Side-chain replacements in a minibinder against a formylglycine-generating enzyme family protein

The target, a formylglycine-generating enzyme family protein from Rhodobacterales: MQNVIYVMKHEVTVAEWNRCHADGGCALELRTRAKQDAGTTPATGLSYLDVSEYLAWINARSDGGYRLPRVAEWENLAAPVLPEEPDPIFTDPDLTWASTYLLGEQKSRALRPQGSYATTPDGIVDMDGNVWEWTQDCYAGASGASTSRCPAYFVAGEHLAAVPFLVRDPARGGCTVGSPPAHLGLRIVRDTPL

The starting binder, 79 residues long: NDDDDEGYKILDLIIFIGNRVAISDPEFDNEVLKEYFPDAKLIETIQLSDDIKVKILLDIDEKGEKIYITKILKKKEQN

Co-folded model of the target and the binder:
């Protein structure tokens, strides 16, 4: 039988993250811009190491079992709200589109309060926008090499980003502002009910 | 290749595989590229600002899918 997964309805917020920081579980403290509410602003600018600290913290204060989704789980949950029109990002045979994608025309990418994007039938918000979300799935490179460490993790969510807004110091996890579109945040899941 | 990367550090490695995206730990800089993308070839260099440049490399995985490896580089601070 397949296991049911239990999904947080929204991305982890700045307020939720900073509770981890205040408890000593997360080294990174997040701040909001003026006019942003920490209770509804997604936590962003997080490295995978940052989110690992959060997972360890939330599991230590509960019965455990919190994790990141796998990419396939994320895609299945998001399918009802994903755009119907194909995104041409990965179909350009001439390589020029890859440069254009990285330099693409900016739409406003300011973070919006949770619930500003679509809601799935299951009540999960913002899978179609706001921030990219970490998954637990490792990408082991073109050769498929297996090592003791993962070189890259899949992320899910919006694929369009202006590169200047992606750039940040990953060791600090974006210790400043949550304004650039392609921010990295998280949503947590469980295999068991609480 | 990193022969014109002197004085830069990698901020991010962003990998585009089909319709999925993976992001590398920046501590896996050139070692990651050589171990996990042994046939990657530089296809584009983009200077975004005085201190930020982007290099795009192309490799092919075991299943024949194109992989675009995007290095985001920032000039190191001078002492």
């Amino acid at each position: 039988m397949q296991n049911v997964i239990y999904v947080m309805k929204h991305e982890v917020t700045v307020a939720e993250w900073n509770r981890c920081h205040a408890d000593g579980g997360c080294a990174l403290e997040l701040r909001t811009r003026a006019k942003q509410d920490a209770g509804t602003t997604p936590a962003t600018g997080l490295s995978y190491l940052d989110v690992s600290e959060y997972l360890a913290w939330i599991n230590a204060r509960s019965d455990g079992g919190y994790r990141l989704p796998r990419v396939a789980e994320w895609e299945n949950l998001a399918a009802p709200v994903l755009p119907e029109e194909p995104d041409p990002i990965f179909t350009d045979p001439d390589l020029t589109w890859a440069s254009t994608y990285l330099l693409g025309e900016q739409k406003s990418r300011a973070l919006r309060p949770q619930g500003s994007y679509a809601t799935t039938p299951d009540g999960i918000v913002d899978m179609d926008g706001n921030v990219w979300e970490w998954t637990q799935d490792c990408y082991a490179g073109a050769s498929g090499a297996s090592t003791s460490r993962c070189p890259a993790y899949f992320v899910a969510g919006e694929h369009l980003a202006a590169v200047p807004f992606l750039v940040r110091d990953p060791a600090r996890g974006g210790c400043t502002v949550g304004s650039p579109p392609a921010h990295l945040g998280l949503r947590i899941v469980r295999d068991t009910p609480l | 290749n990193d022969d014109d990367d002197e004085g830069y550090k990698i901020l991010d490695l962003i990998i585009f595989i089909g319709n999925r995206v993976a992001i590398s730990d920046p501590e896996f800089d050139n070692e990651v590229l050589k171990e996990y993308f042994p046939d990657a070839k530089l296809i584009e260099t983009i200077q975004l600002s005085d201190d930020i440049k982007v290099k795009i490399l192309l490799d092919i995985d075991e299943k024949g899918e194109k992989i675009y490896i995007t290095k985001i580089l920032k000039k190191k601070e001078q002492n």

The site centred on an exposed target strand, A152 to V155. The binder's second strand paired with it through backbone hydrogen bonds and laid hydrophobic side chains against target W132 and W134. On one flank, the binder's helix met the target segment from Y139 to P151. On the other, its sheet covered target F90, L102, L103, L166 and V167.

All structures and changes in binding described here came from computation, not experiment. Each trial made replacements in the best design so far, called the template.

1. N19->M/E35->Q ranked far lower than the starting template, and the variant could not be placed reliably on the target. Binder N19, in a loop, had only grazed target F90 and H159, as helical E35 had grazed target S143 and T147. Such light contacts did not explain the loss.

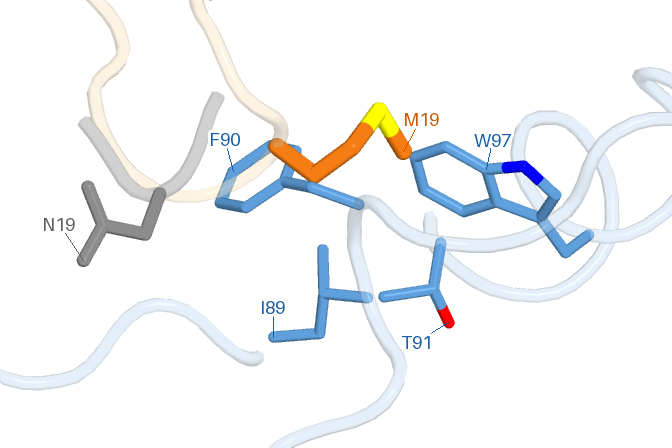
Binder N19->M near target I89, F90 and W97, with the old side chain gray, the new one orange and target residues blue. These views use one predicted model apiece and draw its polar contacts as dashes; the text counts only contacts that most of the models share.

2. F28->Y/D59->H came out far behind in the prediction, with no dependable bound structure. Binder F28 had rested against target R149, C150 and P151, and binder D59 against target A142. An added hydroxyl on the helix or a bulkier ring on the fourth strand may have fitted this flank poorly.

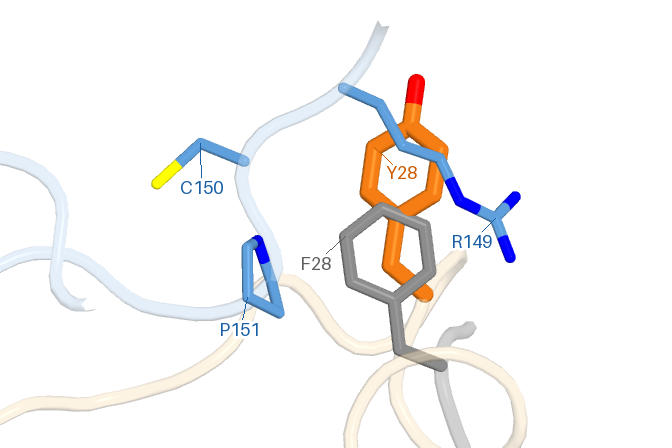
Binder F28->Y beside target R149, C150 and P151.

3. R20->L/Y36->F/E62->D was predicted to weaken binding greatly, leaving the binder's position uncertain. Binder R20 had lain against target V71 and F154 and formed a salt bridge with target E75, which leucine could not reproduce. Binder Y36 had hydrogen-bonded to target T147, while E62 was peripheral. The lost charge pair was a plausible cause, though it was not tested alone.

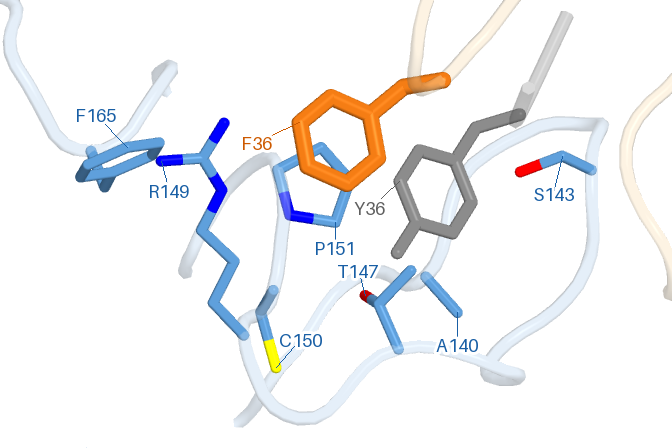
Binder Y36->F among target A140, S143, T147 and P151.

4. Y36->L/I60->V/I67->Y ranked far below the template and gave no convincing complex. Binder Y36 had covered target A145, T147 and P151, while I67 and, faintly, I60 had touched target A142. Leucine may have offered that loop too little flat surface, or tyrosine at 67 may have crowded it.

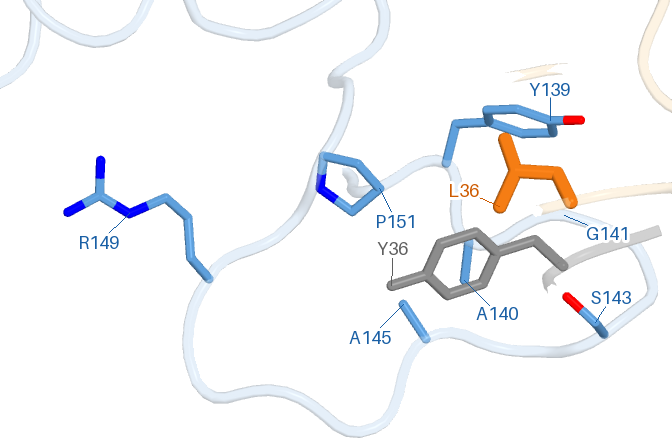
Binder Y36->L near target Y139, G141, A145 and P151.

5. With I23->D/F28->L, the design fell far behind in the prediction and had no clear placement. Binder I23 had nestled among target W132, W134, V155 and L184. Burying a carboxylate among those nonpolar groups was probably costly, although removing the F28 ring from target P151 could also have contributed.

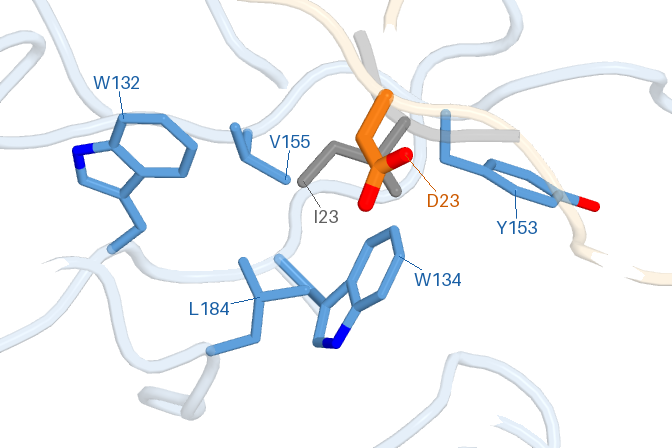
Binder I23->D among target W132, W134, V155 and L184.

6. I15->F/I43->Y ranked much lower, without a trustworthy bound arrangement. Binder I15 had leaned on target Y139, and I43 on target L95. Both replacements put large rings where compact, strand-favoring isoleucines had been, so crowding was a possible explanation.

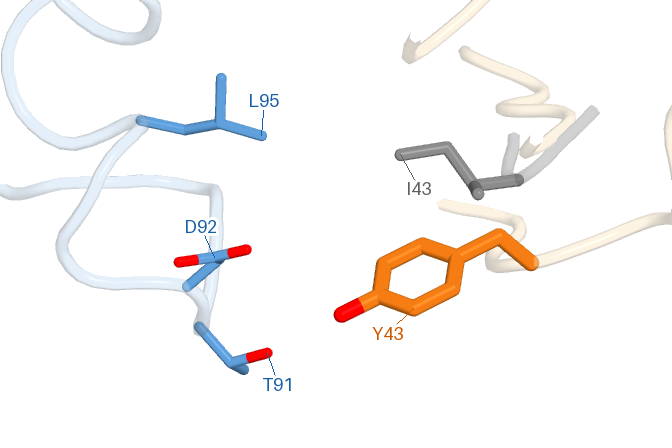
Binder I43->Y beside target T91, D92 and L95.

7. F16->I/F37->I/I60->Y was predicted to weaken binding. Binder I16 still reached target F90 but no longer Y101, and I37 lost the phenylalanine's hold on target Y139, G141 and A142. Position 60 remained marginal. The binder shifted, its I17 gaining target F154 while its I23 left W134. The shorter side chains at 16 and 37 seemed unable to span the surfaces the rings had covered.

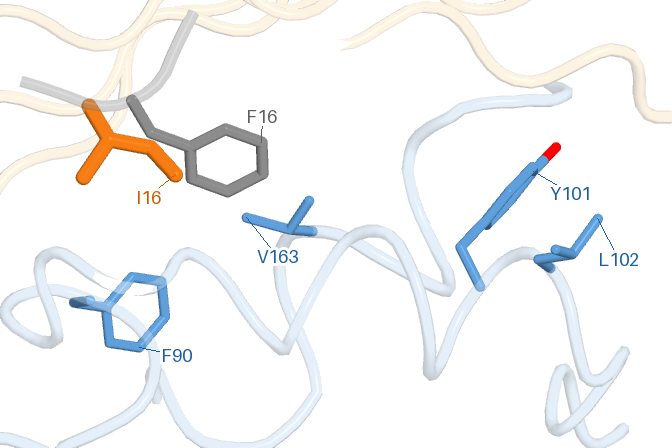
Binder F16->I near target F90, Y101, L102 and V163.

8. N19->D/F37->L came out far behind, and no reliable complex was predicted. The replacements placed a charge near target F90 and removed the ring that had met target Y139, G141 and A142. Both binder positions had figured in earlier losses, but always with other replacements, so neither could be singled out.

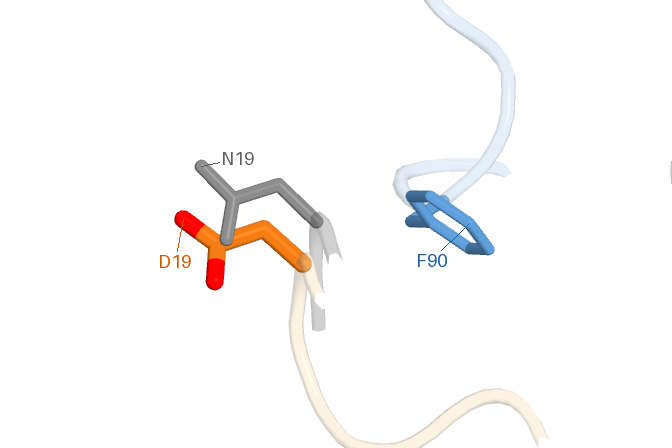
Binder N19->D beside target F90.

9. For I14->K/I72->V, the prediction was much weaker binding, with no settled position on the target. Binder I14 and I72 had contacted target L166 and V167, respectively. Lysine brought a charge to this hydrophobic patch and valine shortened the reach toward it, either of which could have hurt.

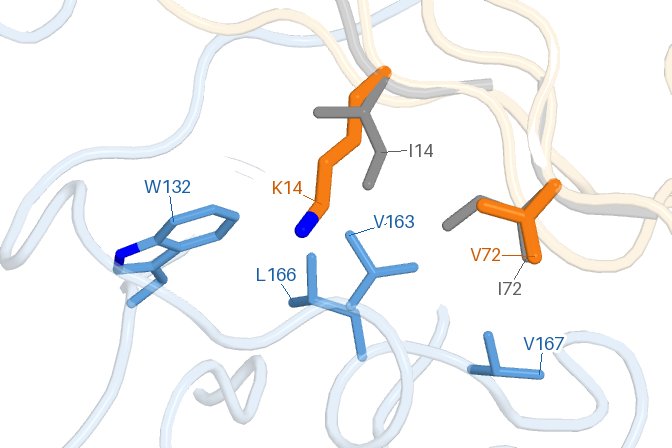
Binder I14->K/I72->V near target W132, V163, L166 and V167.

10. D12->T/E44->Q ranked far higher and became the template. Binder D12 had made no lasting contact, and T12 only brushed target L166. Q44 gave up the glutamate's hydrogen bond to target S99 and just skimmed target W97 and A98. These contacts did not account for the gain. Removing negative charge beside a largely nonpolar surface may have helped, as may threonine's preference for strands.

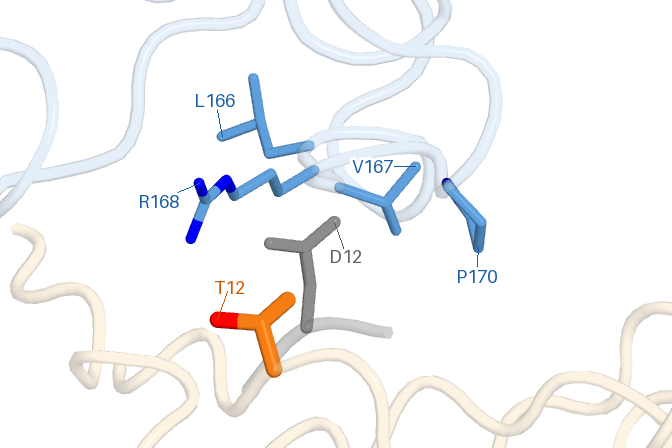
Binder D12->T near target L166, V167, R168 and P170.

11. D25->Q/Y36->W ranked about level with the template, which was kept. Binder D25 had scarcely reached the target, whereas Q25 lay against target Y48, P151 and Y153 and hydrogen-bonded to the backbone of C150 and P151. Binder W36 kept the backbone bond to target A142 and added contact with G141, but lost the hydrogen bond to T147. Binder F28 also left target R149, so gains and losses may have cancelled.

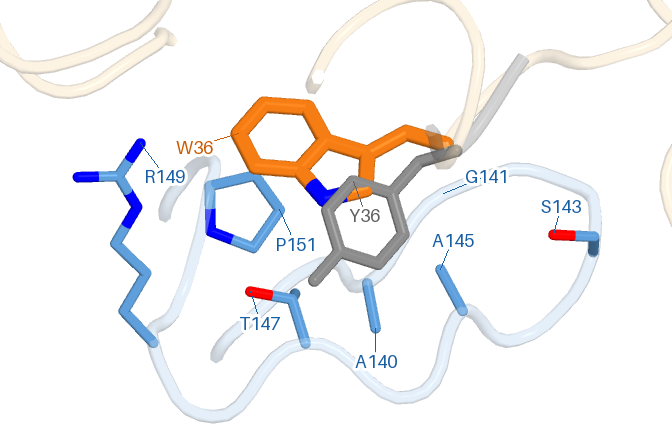
Binder Y36->W among target G141, S143, T147 and P151.

12. S24->V/D25->Q/Y36->W came out ahead in the prediction, and all three replacements were carried forward. Binder Q25 made a backbone hydrogen bond with target P151 and rested on P151 and Y153, while W36 spread across target Y139, A140, G141 and P151. Only V24 distinguished this variant from the previous one, so it made the difference in this setting. Like serine, it hardly touched target P151 and A152. Its branched side chain may instead have steadied the end of the pairing strand.

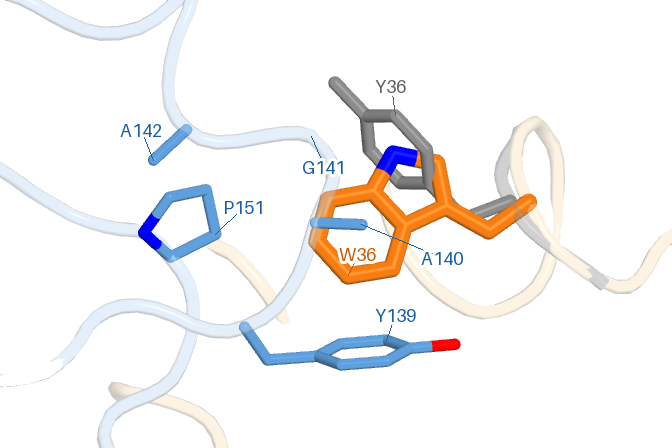
Binder Y36->W beside target Y139, A140, G141, A142 and P151.

13. K9->R/T70->I left predicted binding essentially unchanged and was not kept. Neither binder strand position held a persistent target contact before or after, consistent with the neutral result.

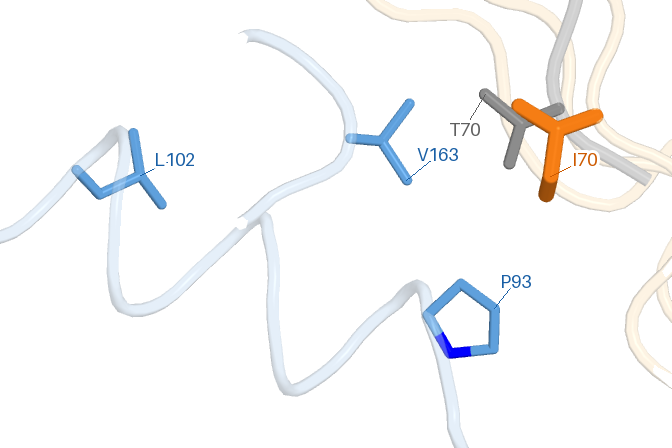
Binder T70->I with target P93, L102 and V163.

14. G7->F/L11->P ranked about the same, so the template stood. Binder position 7 stayed out of the interface. L11 had grazed target P170 and S179, and P11 gained a hydrogen bond from its backbone to target R168. Other contacts were traded, with binder K9 reaching target P170 and binder I17 leaving target Y139, for no apparent net benefit.

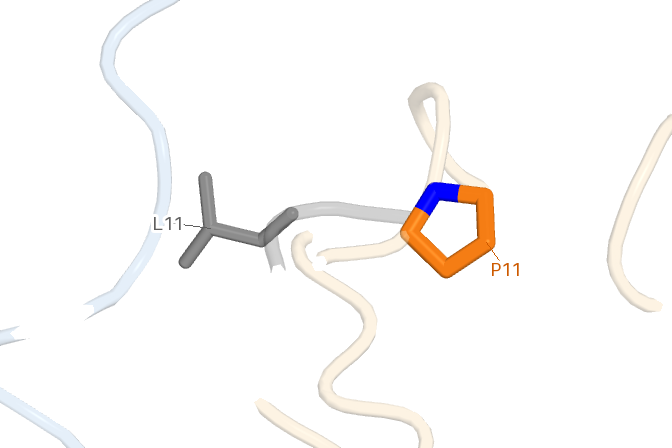
Binder L11->P, with no target residue near enough to be drawn.

15. I23->L/V24->A ranked lower than the template. Binder L23 retained the contacts with target W134, V155 and P181 and the backbone bond to Y153, while A24 remained marginal. The binder shifted, however, separating its F16 from target I89 and its V21 from target F90, despite gains elsewhere. Both replacements removed beta-branching, which fitted the idea that this strand benefited from rigidity, though their effects were not separated.

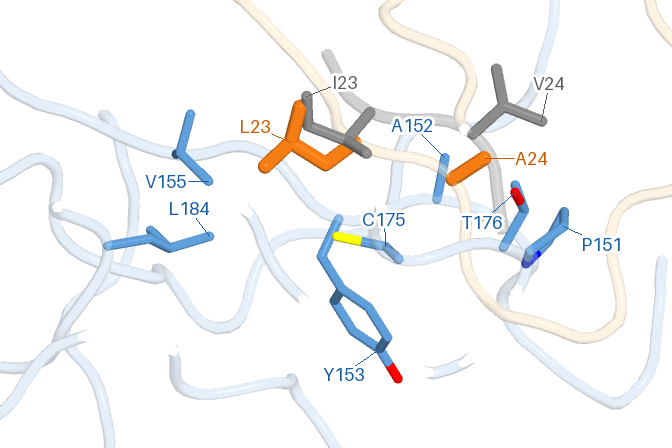
Binder I23->L/V24->A near target P151, A152, Y153 and V155.

16. L11->M/A22->E was predicted to weaken binding sharply, and no well-defined complex emerged. Binder A22 had sat against target Y139 and F154 in the middle of the pairing strand. A long, charged side chain against those rings seemed a likelier cause than methionine at the lightly engaged position 11.

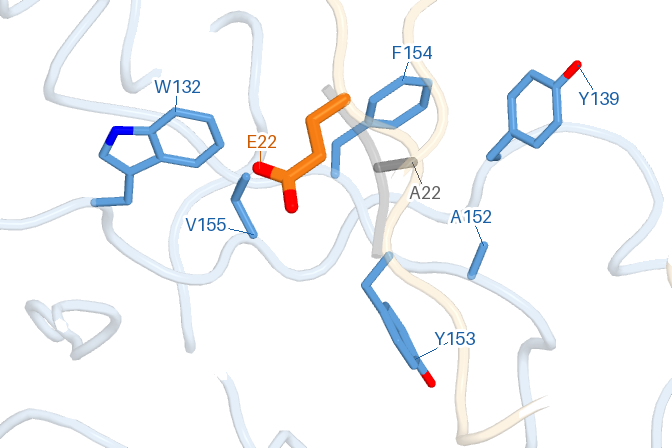
Binder A22->E among target Y139, A152, Y153 and F154.

17. K9->R/L48->I/T70->I came out roughly even in the prediction and was not adopted. Binder I48 lost the leucine's packing against target L103 and only brushed L102. This time binder I70 reached target W97 and R9 grazed target P170, but these exchanges at the rim appeared to matter little.

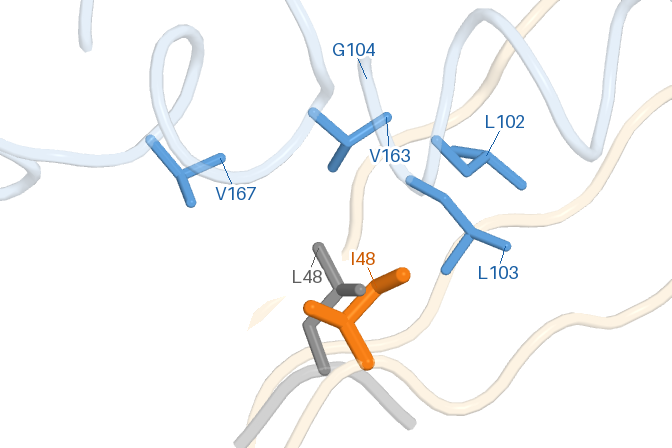
Binder L48->I near target L102, L103, V163 and V167.

18. With L11->P/L48->I/Q78->E, the ranking hardly moved and the template was retained. Binder P11 again bonded through its backbone to target R168, I48 again left target L103, and position 78 made no sustained contact. The result suggested that all three binder positions had some latitude.

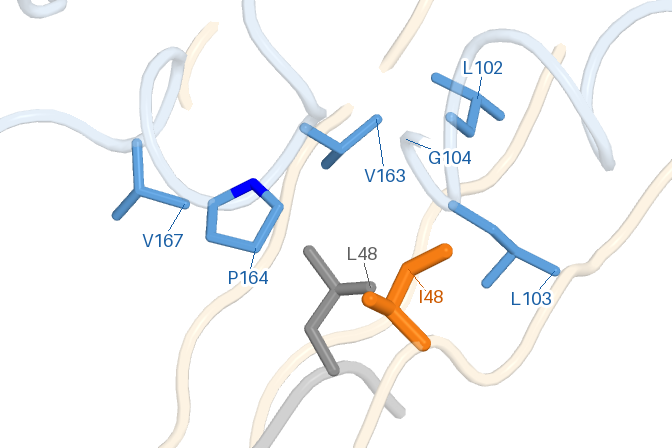
Binder L48->I beside target L102, L103, V163 and P164.

The best design was that of trial 12, carrying D12->T/S24->V/D25->Q/Y36->W/E44->Q. It ranked far higher than the start, and its interface was predicted with confidence.

Its sequence: NDDDDEGYKILTLIIFIGNRVAIVQPEFDNEVLKEWFPDAKLIQTIQLSDDIKVKILLDIDEKGEKIYITKILKKKEQN

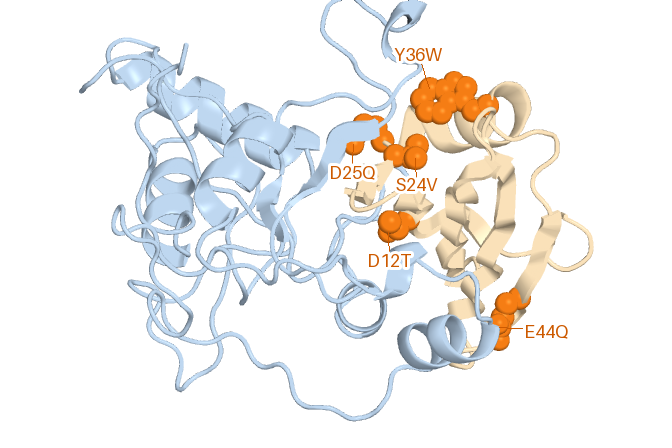
The final complex, with the target pale blue, the binder pale orange and side chains that differ from the start as orange spheres.

The predictions favored a binder built around a strand paired with target Y153 to V155. In the best design, binder R20 supplied a positive charge for target E75, V21 and I23 supplied branched hydrophobic groups for target W132, W134 and V155, and a small A22 fitted against target Y139 and F154. Valine was favored over serine at binder position 24, in the company of Q25 and W36 beside target P151.

On the flanks, the favored designs kept aromatic rings at binder positions 16, 28 and 37, tyrosine or tryptophan at 36, and aliphatic residues facing target Y139, L102, L166 and V167. The largest predicted gain came with neutral residues replacing the acids at binder positions 12 and 44 together. The predictions disfavored variants that put charge at binder positions 14, 22 or 23, removed R20, altered N19, enlarged I15 and I43, or exchanged the flanking rings for aliphatic side chains. Because those replacements came in groups, their individual costs remained inferences, and extra contacts at the rim were not by themselves enough to improve predicted binding.